A tryptophan sits in a helix on the surface of this target, and it is the residue I'd look at first. It is broad, flat and greasy, yet its ring can still form a hydrogen bond, so it offers a binder two kinds of contact at once. The target is a halocyanin from Halobacteriales, one of the small blue copper proteins that carry electrons. The binder is a nanobody. Everything you'll hear, structures and outcomes alike, comes out of a computer model; nothing has been measured at the bench.

Here is the target: MSASGFLPYRVETKVGETLRFVNTNSRLHTVTAYQDRIPEDADYFASGGFETEKEARDAWVKRLGGALGTGETFEYTFSVAGTYHYFCVPHEIGGMVGIIEVRD

And here is the nanobody we start from: QVQLQESGGGLVQAGGSLRLSCKASGIISSLNYLTWYRQAPGKERELVALITNGGPTYTVDSVKGRFTISRDNVQNTVYLEMNNLKPEDTAVYYCNAEDLRLLRDYWGQGTQVTVSS

Predicted complex (target, then binder):
């Protein structure tokens, strides 16, 4: 096994609350939204601050952009209710994906 | 199946240099990520440097500018060039390879680096 999964796989939160994603292992990870699997009017989010999924994936490929090392964090506050699907760029193929349910 | 063997460790005075090698029993150009980790006594293992099969590298801040990861796909070997060594670099250094297509990773046995003040 080469990568940790997101724990918990499914997280519930409310509009206006901040989630903190923490890398708890020694491998590099990203937090990267699937752009076509977030609410229609939601802003895109990714570790590294990219505005599109293509930018996030390209940054990883070109310079390992968005990387979170051990103990590093990414924080995000959700302003739109709905279901958000996200992944880790390098470990997506191994199933490192997660779901955030944001309620009003 | 890939086996990894580190070499090049040893005792060196502060300010000195070492080059670690990690020889693979298989073709490394097909492995997605090649990584050097280290583990000092009483500490958790930490990533030091990573190189992708496409060439980009990542180096942690504590060794940036002093350590360089590289690879030779013909000889199936990964290198860690360590310059301006400090006592806090003392650790066992491990080579790791990730093969994301097979969902496997491989570890070497480690090589000791000791930096005297």
């Amino acid at each position: 096994m080469s990568a940790s999964g997101f724990l918990p796989y499914r997280v519930e939160t409310k509009v206006g609350e901040t989630l903190r994603f923490v890398n708890t292992n020694s491998r590099l990870h990203t937090v990267t939204a699937y752009q076509d699997r977030i609410p229609e009017d939601a802003d895109y989010f990714a570790s590294g601050g990219f505005e599109t999924e293509k930018e996030a994936r390209d940054a990883w490929v070109k310079r390992l952009g968005g990387a979170l090392g051990t103990g590093e964090t990414f924080e995000y506050t959700f302003s739109v209710a709905g279901t958000y699907h996200y992944f880790c760029v390098p470990h997506e193929i191994g199933g490192m994906v997660g779901i955030i349910e944001v309620r009003d | 199946q890939v086996q990894l063997q580190e070499s090049g460790g040893g005792l060196v005075q502060a300010g000195g240099s070492l080059r670690l090698s990690c020889k693979a029993s298989g073709i490394i150009s097909s492995l997605n990520y090649l990584t050097w980790y280290r583990q000092a006594p009483g500490k958790e293992r930490e990533l030091v440097a990573l190189i992708t099969n496409g060439g980009p590298t990542y180096t942690v801040d504590s060794v940036k500018g002093r350590f360089t990861i590289s690879r030779d796909n013909v000889q199936n070997t990964v290198y860690l060039e360590m310059n301006n060594l400090k006592p806090e670099d003392t650790a066992v250094y491990y080579c790791n390879a990730e093969d994301l297509r097979l969902l496997r990773d491989y570890w070497g046995q480690g090589t000791q680096v000791t930096v005297s003040s």

Numbering runs straight along each chain as shown. The tryptophan is the target's W60. In the starting model the binder's Y33, in CDR1, hydrogen-bonds to it and packs against it and the neighboring P90. Next door is a charged spot: the target's R27 forms salt bridges with two CDR3 acids, E98 and D105, and E98 also hydrogen-bonds to the target's H91. Around these lie greasier contacts. L103 in CDR3 meets I93, Y58 in CDR2 covers L28 and A67, T52 packs on L64, and P56 rests on K62. From the framework, Y37 touches S26 and L47 touches L28.

Each round changes the best design so far, which I'll call the reference.

## Round 1: L50->F + P56->G + D105->V

Two substitutions fall in CDR2 and one in CDR3. L50 only grazes the target's L28 and L64, P56 packs on K62, and D105 holds its salt bridge with R27. Together, L50->F + P56->G + D105->V appears strongly detrimental to predicted binding, so the reference stays. The model offers no trustworthy placement for the new side chains. Valine carries no charge, so the loss of the D105 salt bridge probably contributes, but three changes came together and none can be singled out.

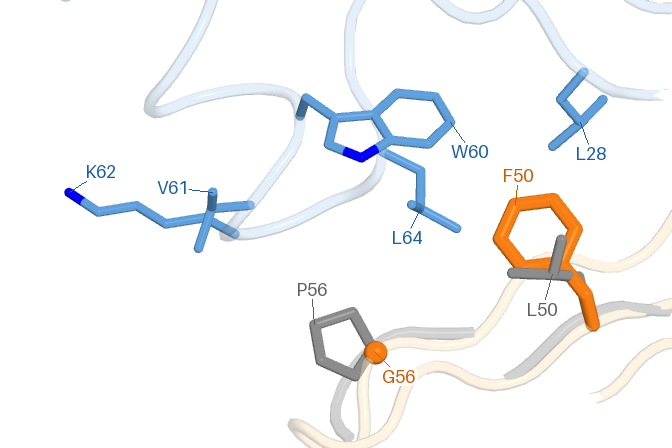
Close-up of P56->G and L50->F laid onto the earlier design's pose, with the old side chains in gray, the new ones in orange, and the target's L28, W60, V61, K62 and L64 in blue. Only one of the repeated predictions is pictured each time, with dashes for its possible hydrogen bonds; the discussion ignores those that don't recur across predictions.

## Round 2: L100->F

Now a single substitution in CDR3. L100 lies loosely near the target's S2, P90, H91 and I93, without settling firmly on any of them. Entry L100->F — predicted effect: unfavorable for binding, by a plain margin. The reference is unchanged. The phenylalanine has no pose we can rely on. A bulkier ring may simply be hard to fit here, though that is a guess from size alone.

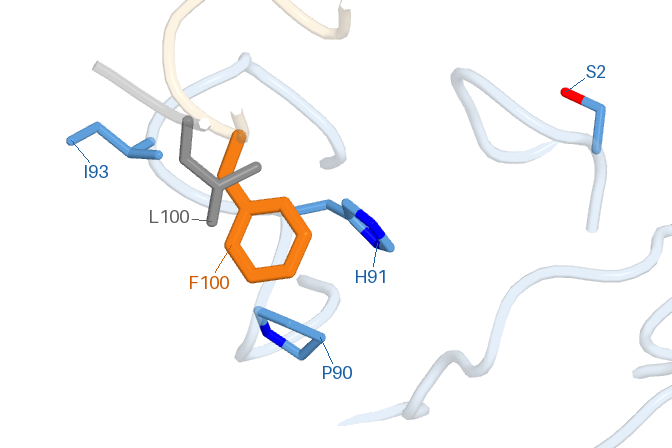
Close-up of L100->F beside the target's S2, P90, H91 and I93.

## Round 3: Y33->H + R104->M + D105->L

This round replaces the tyrosine on W60 and P90, and again the acid paired with R27. The third position, R104, has no steady contact with the target. Scored Y33->H + R104->M + D105->L. Predicted verdict: loss, and a large one. We go back to the reference. The new contacts can't be read with confidence. Leucine cannot pair with an arginine's charge, which probably hurts, but histidine arrived at position 33 at the same time.

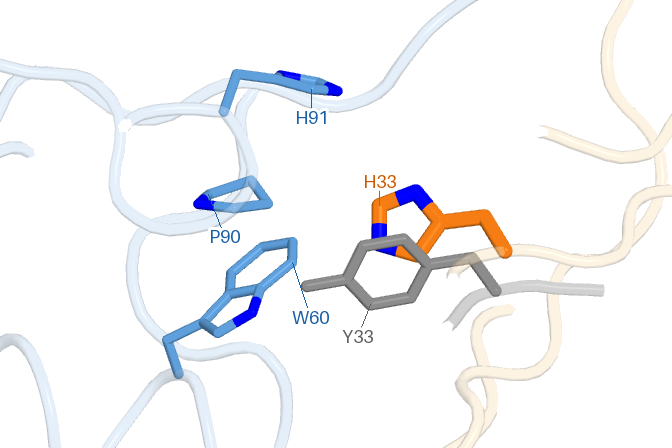
Close-up of Y33->H beside the target's W60, P90 and H91.

## Round 4: Y33->D + N96->D + L103->I

Position 33 changes again, this time to an acid. N96, in CDR3, makes slight contact with the target's R27, and L103 packs on I93. With Y33->D + N96->D + L103->I, this binder is predicted to grip the target much worse. The reference holds. No dependable pose comes back for any of the three. Aspartate has no aromatic ring to lay against W60 and P90, a likely part of the trouble, though the trio can't be pulled apart.

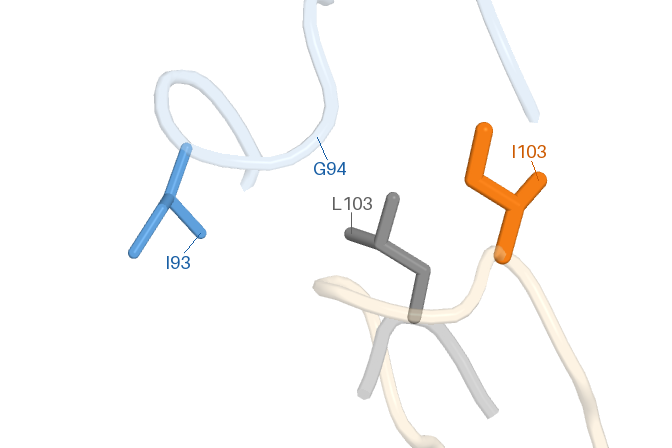
Close-up of L103->I beside the target's I93 and G94.

## Round 5: I28->T + Y33->F + G54->R

Phenylalanine is the gentlest change yet at position 33: it keeps the ring and drops the hydroxyl. I28 in CDR1 and G54 in CDR2 have no steady target contact. The verdict on I28->T + Y33->F + G54->R is reduced binding, as predicted, by a plain margin, and the reference remains. The model isn't sure where the new side chains go. Losing the polar hydroxyl that goes with the W60 hydrogen bond could matter, but two other substitutions share the blame.

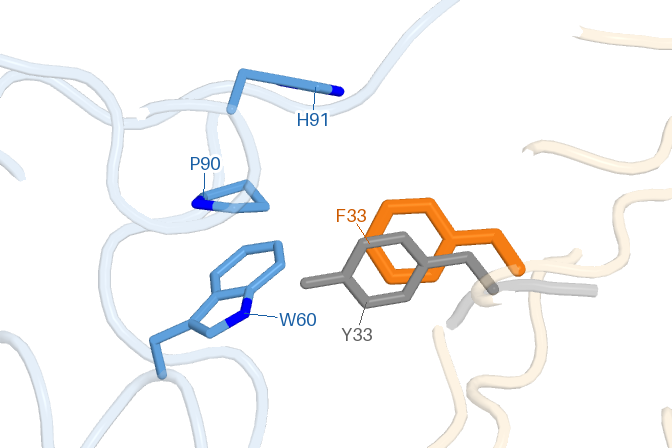
Close-up of Y33->F beside the target's W60, P90 and H91.

## Round 6: P56->W + T57->I + Y58->L

Three neighbors in CDR2 change together. P56 packs on K62, T57 brushes L64, and Y58 spreads over L28 and A67. The complex between the target and the P56->W + T57->I + Y58->L variant is predicted to bind far less tightly than the running best. So the reference carries on. The new arrangement is too uncertain to interpret. Y58->L removes an aromatic ring from the L28 and A67 patch, a plausible cost, while tryptophan adds a lot of bulk at 56. We can't tell which counts more.

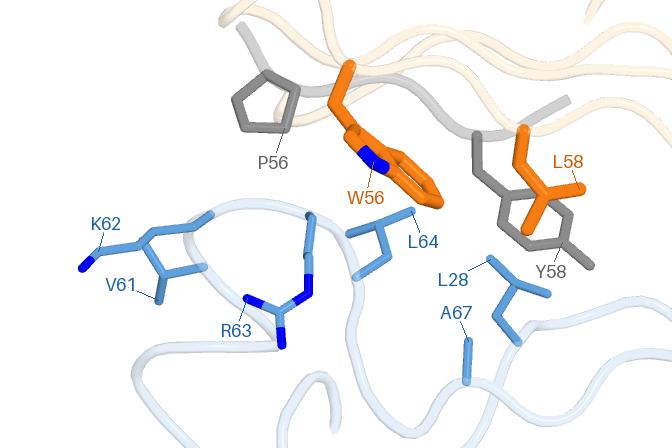
Close-up of P56->W and Y58->L beside the target's L28, V61, K62, R63, L64 and A67.

## Round 7: T52->S + G54->I + D99->L

T52 packs on the target's L64. G54, nearby in CDR2, and D99, in CDR3, make no steady contact. T52->S + G54->I + D99->L appears beneficial to predicted binding, plainly so, and all three substitutions pass into the reference. S52 lets go of L64, but I54 now packs on V61, and the unchanged L100 settles onto P90. L99 still touches nothing steadily. A greasy isoleucine against a greasy valine is a sensible match and may be part of the gain, though the round doesn't isolate it.

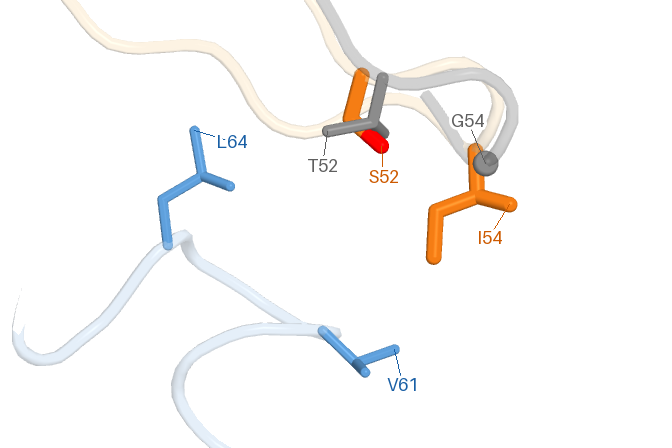
Close-up of T52->S and G54->I beside the target's V61 and L64.

## Round 8: L31->I

A single substitution in CDR1, swapping one greasy side chain for another of the same size but a different shape. L31 has no steady contact with the target. Entry L31->I — predicted effect: favorable for binding, again plainly. The isoleucine joins the reference. It doesn't touch the target either. What changes is elsewhere: R101, in CDR3, now packs on I93. How a swap at 31 would bring that about, the contacts don't say.

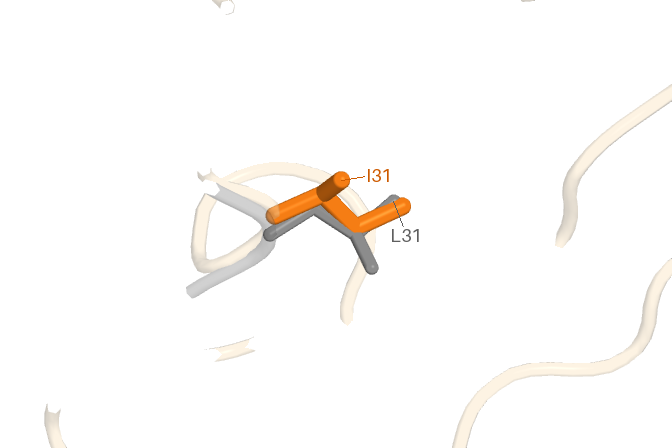
Close-up of L31->I, with no target residue close enough to be drawn.

## Round 9: P56->E

In the current reference, P56 packs on K62, R63 and L64. Two of those are positively charged, so an acid looks tempting on paper. Scored P56->E. Predicted verdict: loss, a large one. Proline stays in the reference. The glutamate packs on the same three residues, but I54 loses V61 and R101 loses I93. Nearby opposite charge evidently isn't enough in the model; the longer side chain may disturb its surroundings.

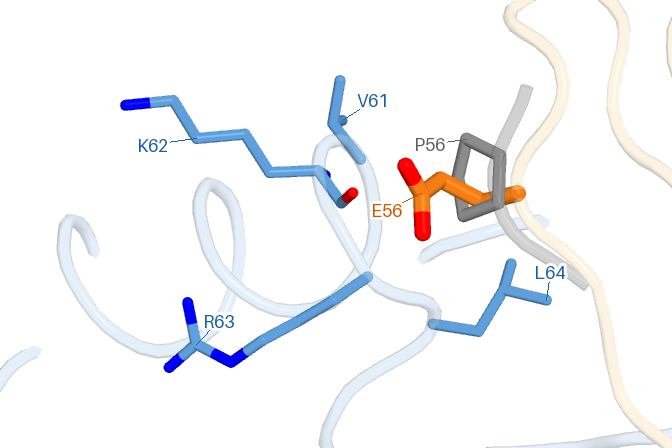
Close-up of P56->E beside the target's V61, K62, R63 and L64.

## Round 10: E98->L

Here E98 changes alone. It forms a salt bridge with the target's R27 and a hydrogen bond with H91. With E98->L, this binder is predicted to grip the target much worse, and the glutamate stays. The leucine's own position is unclear. Still, it has neither the charge for R27 nor a polar group for H91, and that is the likely reason. Nothing else changed in this round, so the predicted loss belongs to this substitution.

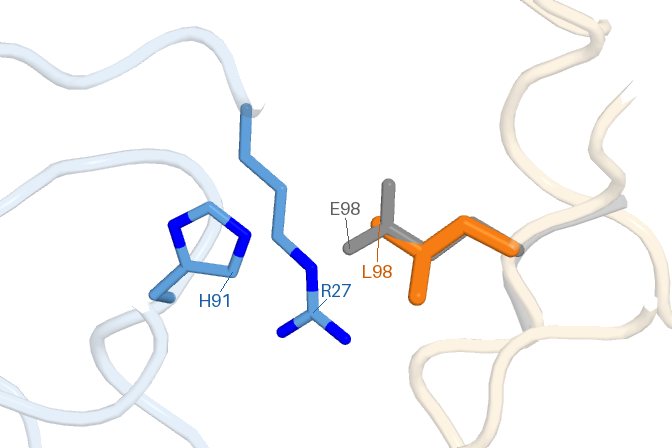
Close-up of E98->L beside the target's R27 and H91.

## Round 11: N32->D + Y33->F + L99->R

Phenylalanine returns at 33, where the tyrosine still bonds to W60 and packs on it and P90. N32 and L99 lack steady target contacts. The verdict on N32->D + Y33->F + L99->R is predicted reduced binding, by a large margin. The reference is kept. No clear picture of the new contacts emerges. As before, the missing hydroxyl may matter, but both rounds with this phenylalanine brought other changes along.

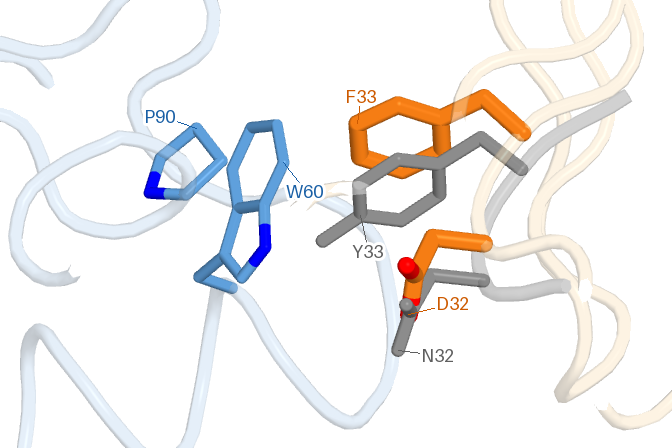
Close-up of Y33->F and N32->D beside the target's W60 and P90.

## Round 12: L50->I + I54->F + L100->E

All three of these residues now pack on the target: L50 on L28, I54 on V61, and L100 on P90. The complex between the target and the L50->I + I54->F + L100->E variant is predicted to bind far less tightly than the running best. We stay with the reference. The model can't place the replacements reliably. Putting a charged glutamate where leucine met P90 is a probable cost, yet the other two changes could matter as much.

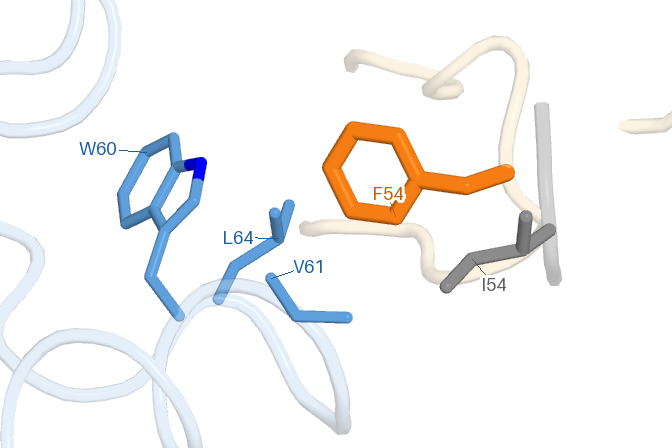
Close-up of I54->F beside the target's W60, V61 and L64.

## Round 13: Y33->V + R101->L + D105->R

Y33 holds W60 and P90, R101 packs on I93, and D105 pairs with R27. Y33->V + R101->L + D105->R appears strongly detrimental to predicted binding, so none of it is kept. The resulting pose isn't trustworthy. An arginine at 105 would face the target's own arginine with like charge, so repulsion probably adds to the loss. The other two changes keep us from saying how much.

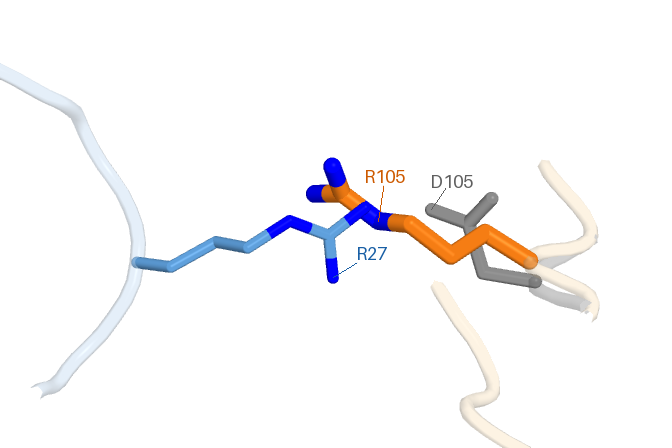
Close-up of D105->R laid onto the earlier design's pose, beside the target's R27.

## Round 14: P56->L

Back to position 56, alone. The proline packs on K62, R63 and L64. Entry P56->L — predicted effect: unfavorable for binding, strongly. The reference keeps its proline. Leucine touches the same three residues, yet I54 drops V61 and L103 drops I93. Glutamate also kept its local contacts and lost others, so charge alone doesn't explain this position. A longer, more flexible side chain may be the shared problem.

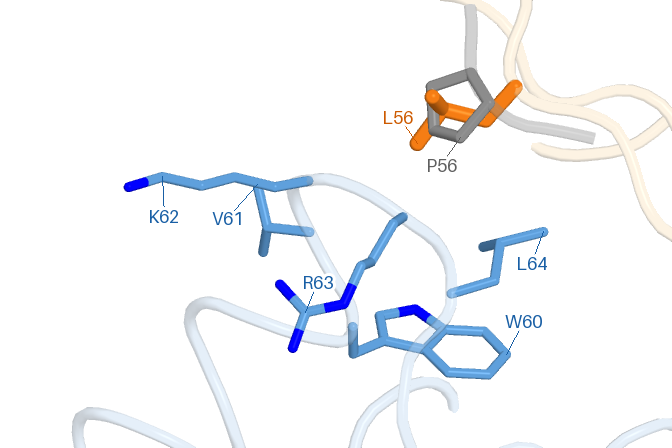
Close-up of P56->L beside the target's W60, V61, K62, R63 and L64.

## Round 15: Y33->L + L100->S + R101->N

Y33 meets W60 and P90, L100 packs on P90, and R101 packs on I93. Scored Y33->L + L100->S + R101->N. Predicted verdict: loss, a large one, and the reference stands. The new side chains have no dependable placement. Leucine is greasy but has neither ring nor hydroxyl, so it probably replaces tyrosine poorly. Two more contact residues changed with it, however.

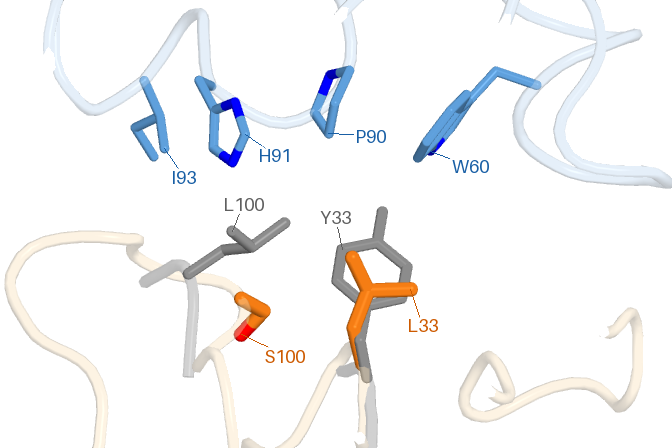
Close-up of L100->S and Y33->L beside the target's W60, P90, H91 and I93.

## Round 16: Y58->V + R101->K + D105->Y

Y58 covers L28 and A67, R101 packs on I93, and D105 forms its salt bridge with R27. With Y58->V + R101->K + D105->Y, this binder is predicted to grip the target much worse. The reference is untouched. Again the model gives no firm pose. Tyrosine at 105 lacks the negative charge that R27 was paired with, a likely contributor among three.

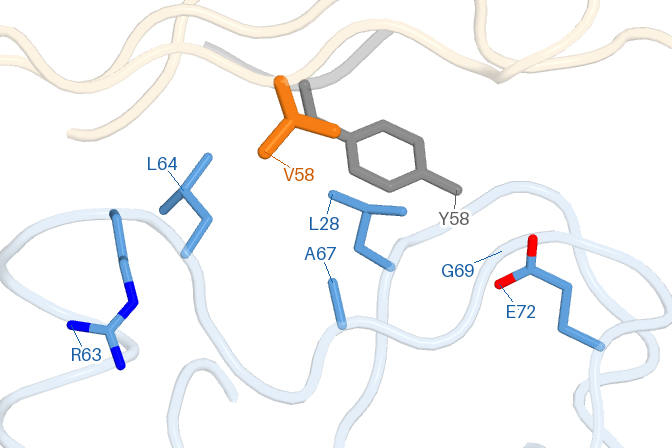
Close-up of Y58->V beside the target's L28, R63, L64, A67, G69 and E72.

## Round 17: N32->D + P56->A + R104->E

P56 packs on K62, R63 and L64; N32 and R104 have no steady contact. The verdict on N32->D + P56->A + R104->E is improved binding, a plain predicted gain, and all three enter the reference. A56 keeps R63 and L64 but gives up K62, while L50 now packs on L64. D32 and E104 still touch nothing steadily. The small alanine may leave its neighbors room, but this round can't separate it from the two charge changes.

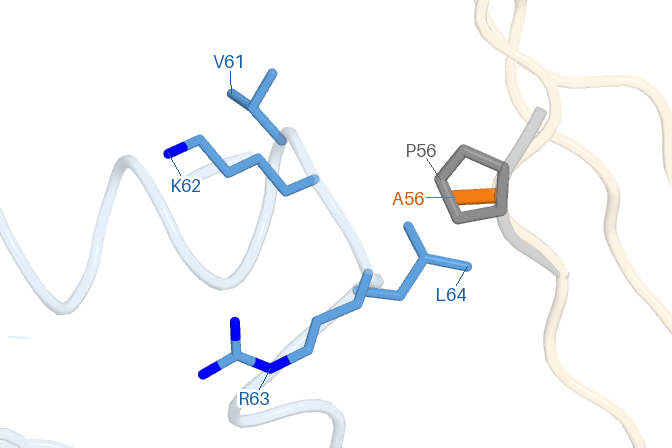
Close-up of P56->A beside the target's V61, K62, R63 and L64.

## Round 18: I54->K + N96->R + E104->D

I54 packs on V61, N96 lightly touches R27, and E104 makes no steady contact. The complex between the target and the I54->K + N96->R + E104->D variant is predicted to bind far less tightly than the running best. The reference doesn't move. Here the model does show the contacts: K54 only skims V61, R96 packs on R27, and Y37's side chain gains a hydrogen bond to the backbone of S26. That gain doesn't rescue the design. Like charges at R96 and R27 probably count against it, alongside the weakened contact at 54.

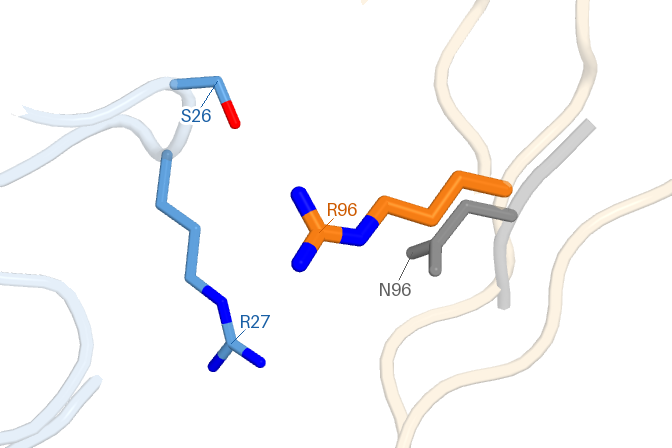
Close-up of N96->R beside the target's S26 and R27.

## Round 19: L100->Y

One substitution in CDR3, at the leucine that packs on P90. L100->Y appears strongly detrimental to predicted binding, and leucine stays. Yet Y100 still packs on P90, adds H91, and hydrogen-bonds to H91. By contacts alone it looks like an improvement, so they don't explain the loss. The ring's extra size may carry a cost that the contacts don't show.

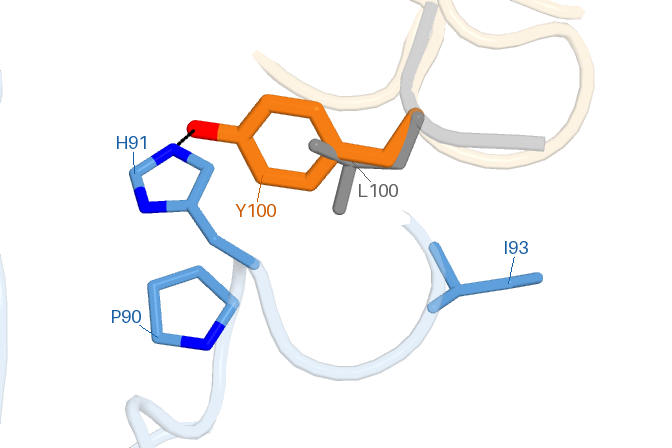
Close-up of L100->Y beside the target's P90, H91 and I93.

## The design we end with

The best design is the reference set in round 17. It is predicted to be far better than the start, with moderate confidence in its modelled interface.

The final nanobody: QVQLQESGGGLVQAGGSLRLSCKASGIISSIDYLTWYRQAPGKERELVALISNIGATYTVDSVKGRFTISRDNVQNTVYLEMNNLKPEDTAVYYCNAELLRLLEDYWGQGTQVTVSS

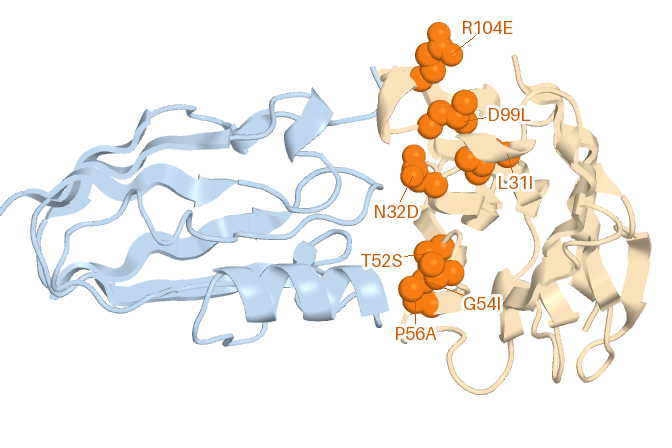
The whole final complex, with the target in pale blue, the binder in pale orange, and the side chains that differ from the start as orange spheres.

## What this target wants from a binder

Start with the charged spot. The target's R27 wants acids facing it. The predictions favor keeping E98, whose loss was costly on its own, and D105, though every replacement there came with other changes. Avoid adding positive charge near R27.

For W60 and P90, the predictions favor tyrosine at 33: a ring to pack and a hydroxyl to go with the hydrogen bond. Histidine, aspartate, phenylalanine, valine and leucine all sat in losing designs, always in company. At 58, tyrosine over L28 and A67 looks worth keeping on similarly shared evidence.

Around V61 and L64, the need is for modest, greasy side chains. Isoleucine at 54 arrived with a gain, while phenylalanine and lysine there came with losses. At 56, keep it compact: alanine is in the best design, and glutamate and leucine each failed alone. Glycine also lost, but in company, so small size is no guarantee.

Near P90 and I93, leucine at 100 is favored over phenylalanine and tyrosine, both tested singly. L103 and R101 cover I93, and their replacements appeared only in losing combinations. One loose end is the binder's D61, which sits near the target's E72 with like charge and was never varied.

Finally, don't judge a substitution by its own contacts alone. Isoleucine at 31 helped in the model without touching the target, and tyrosine at 100 gained a hydrogen bond and still lost.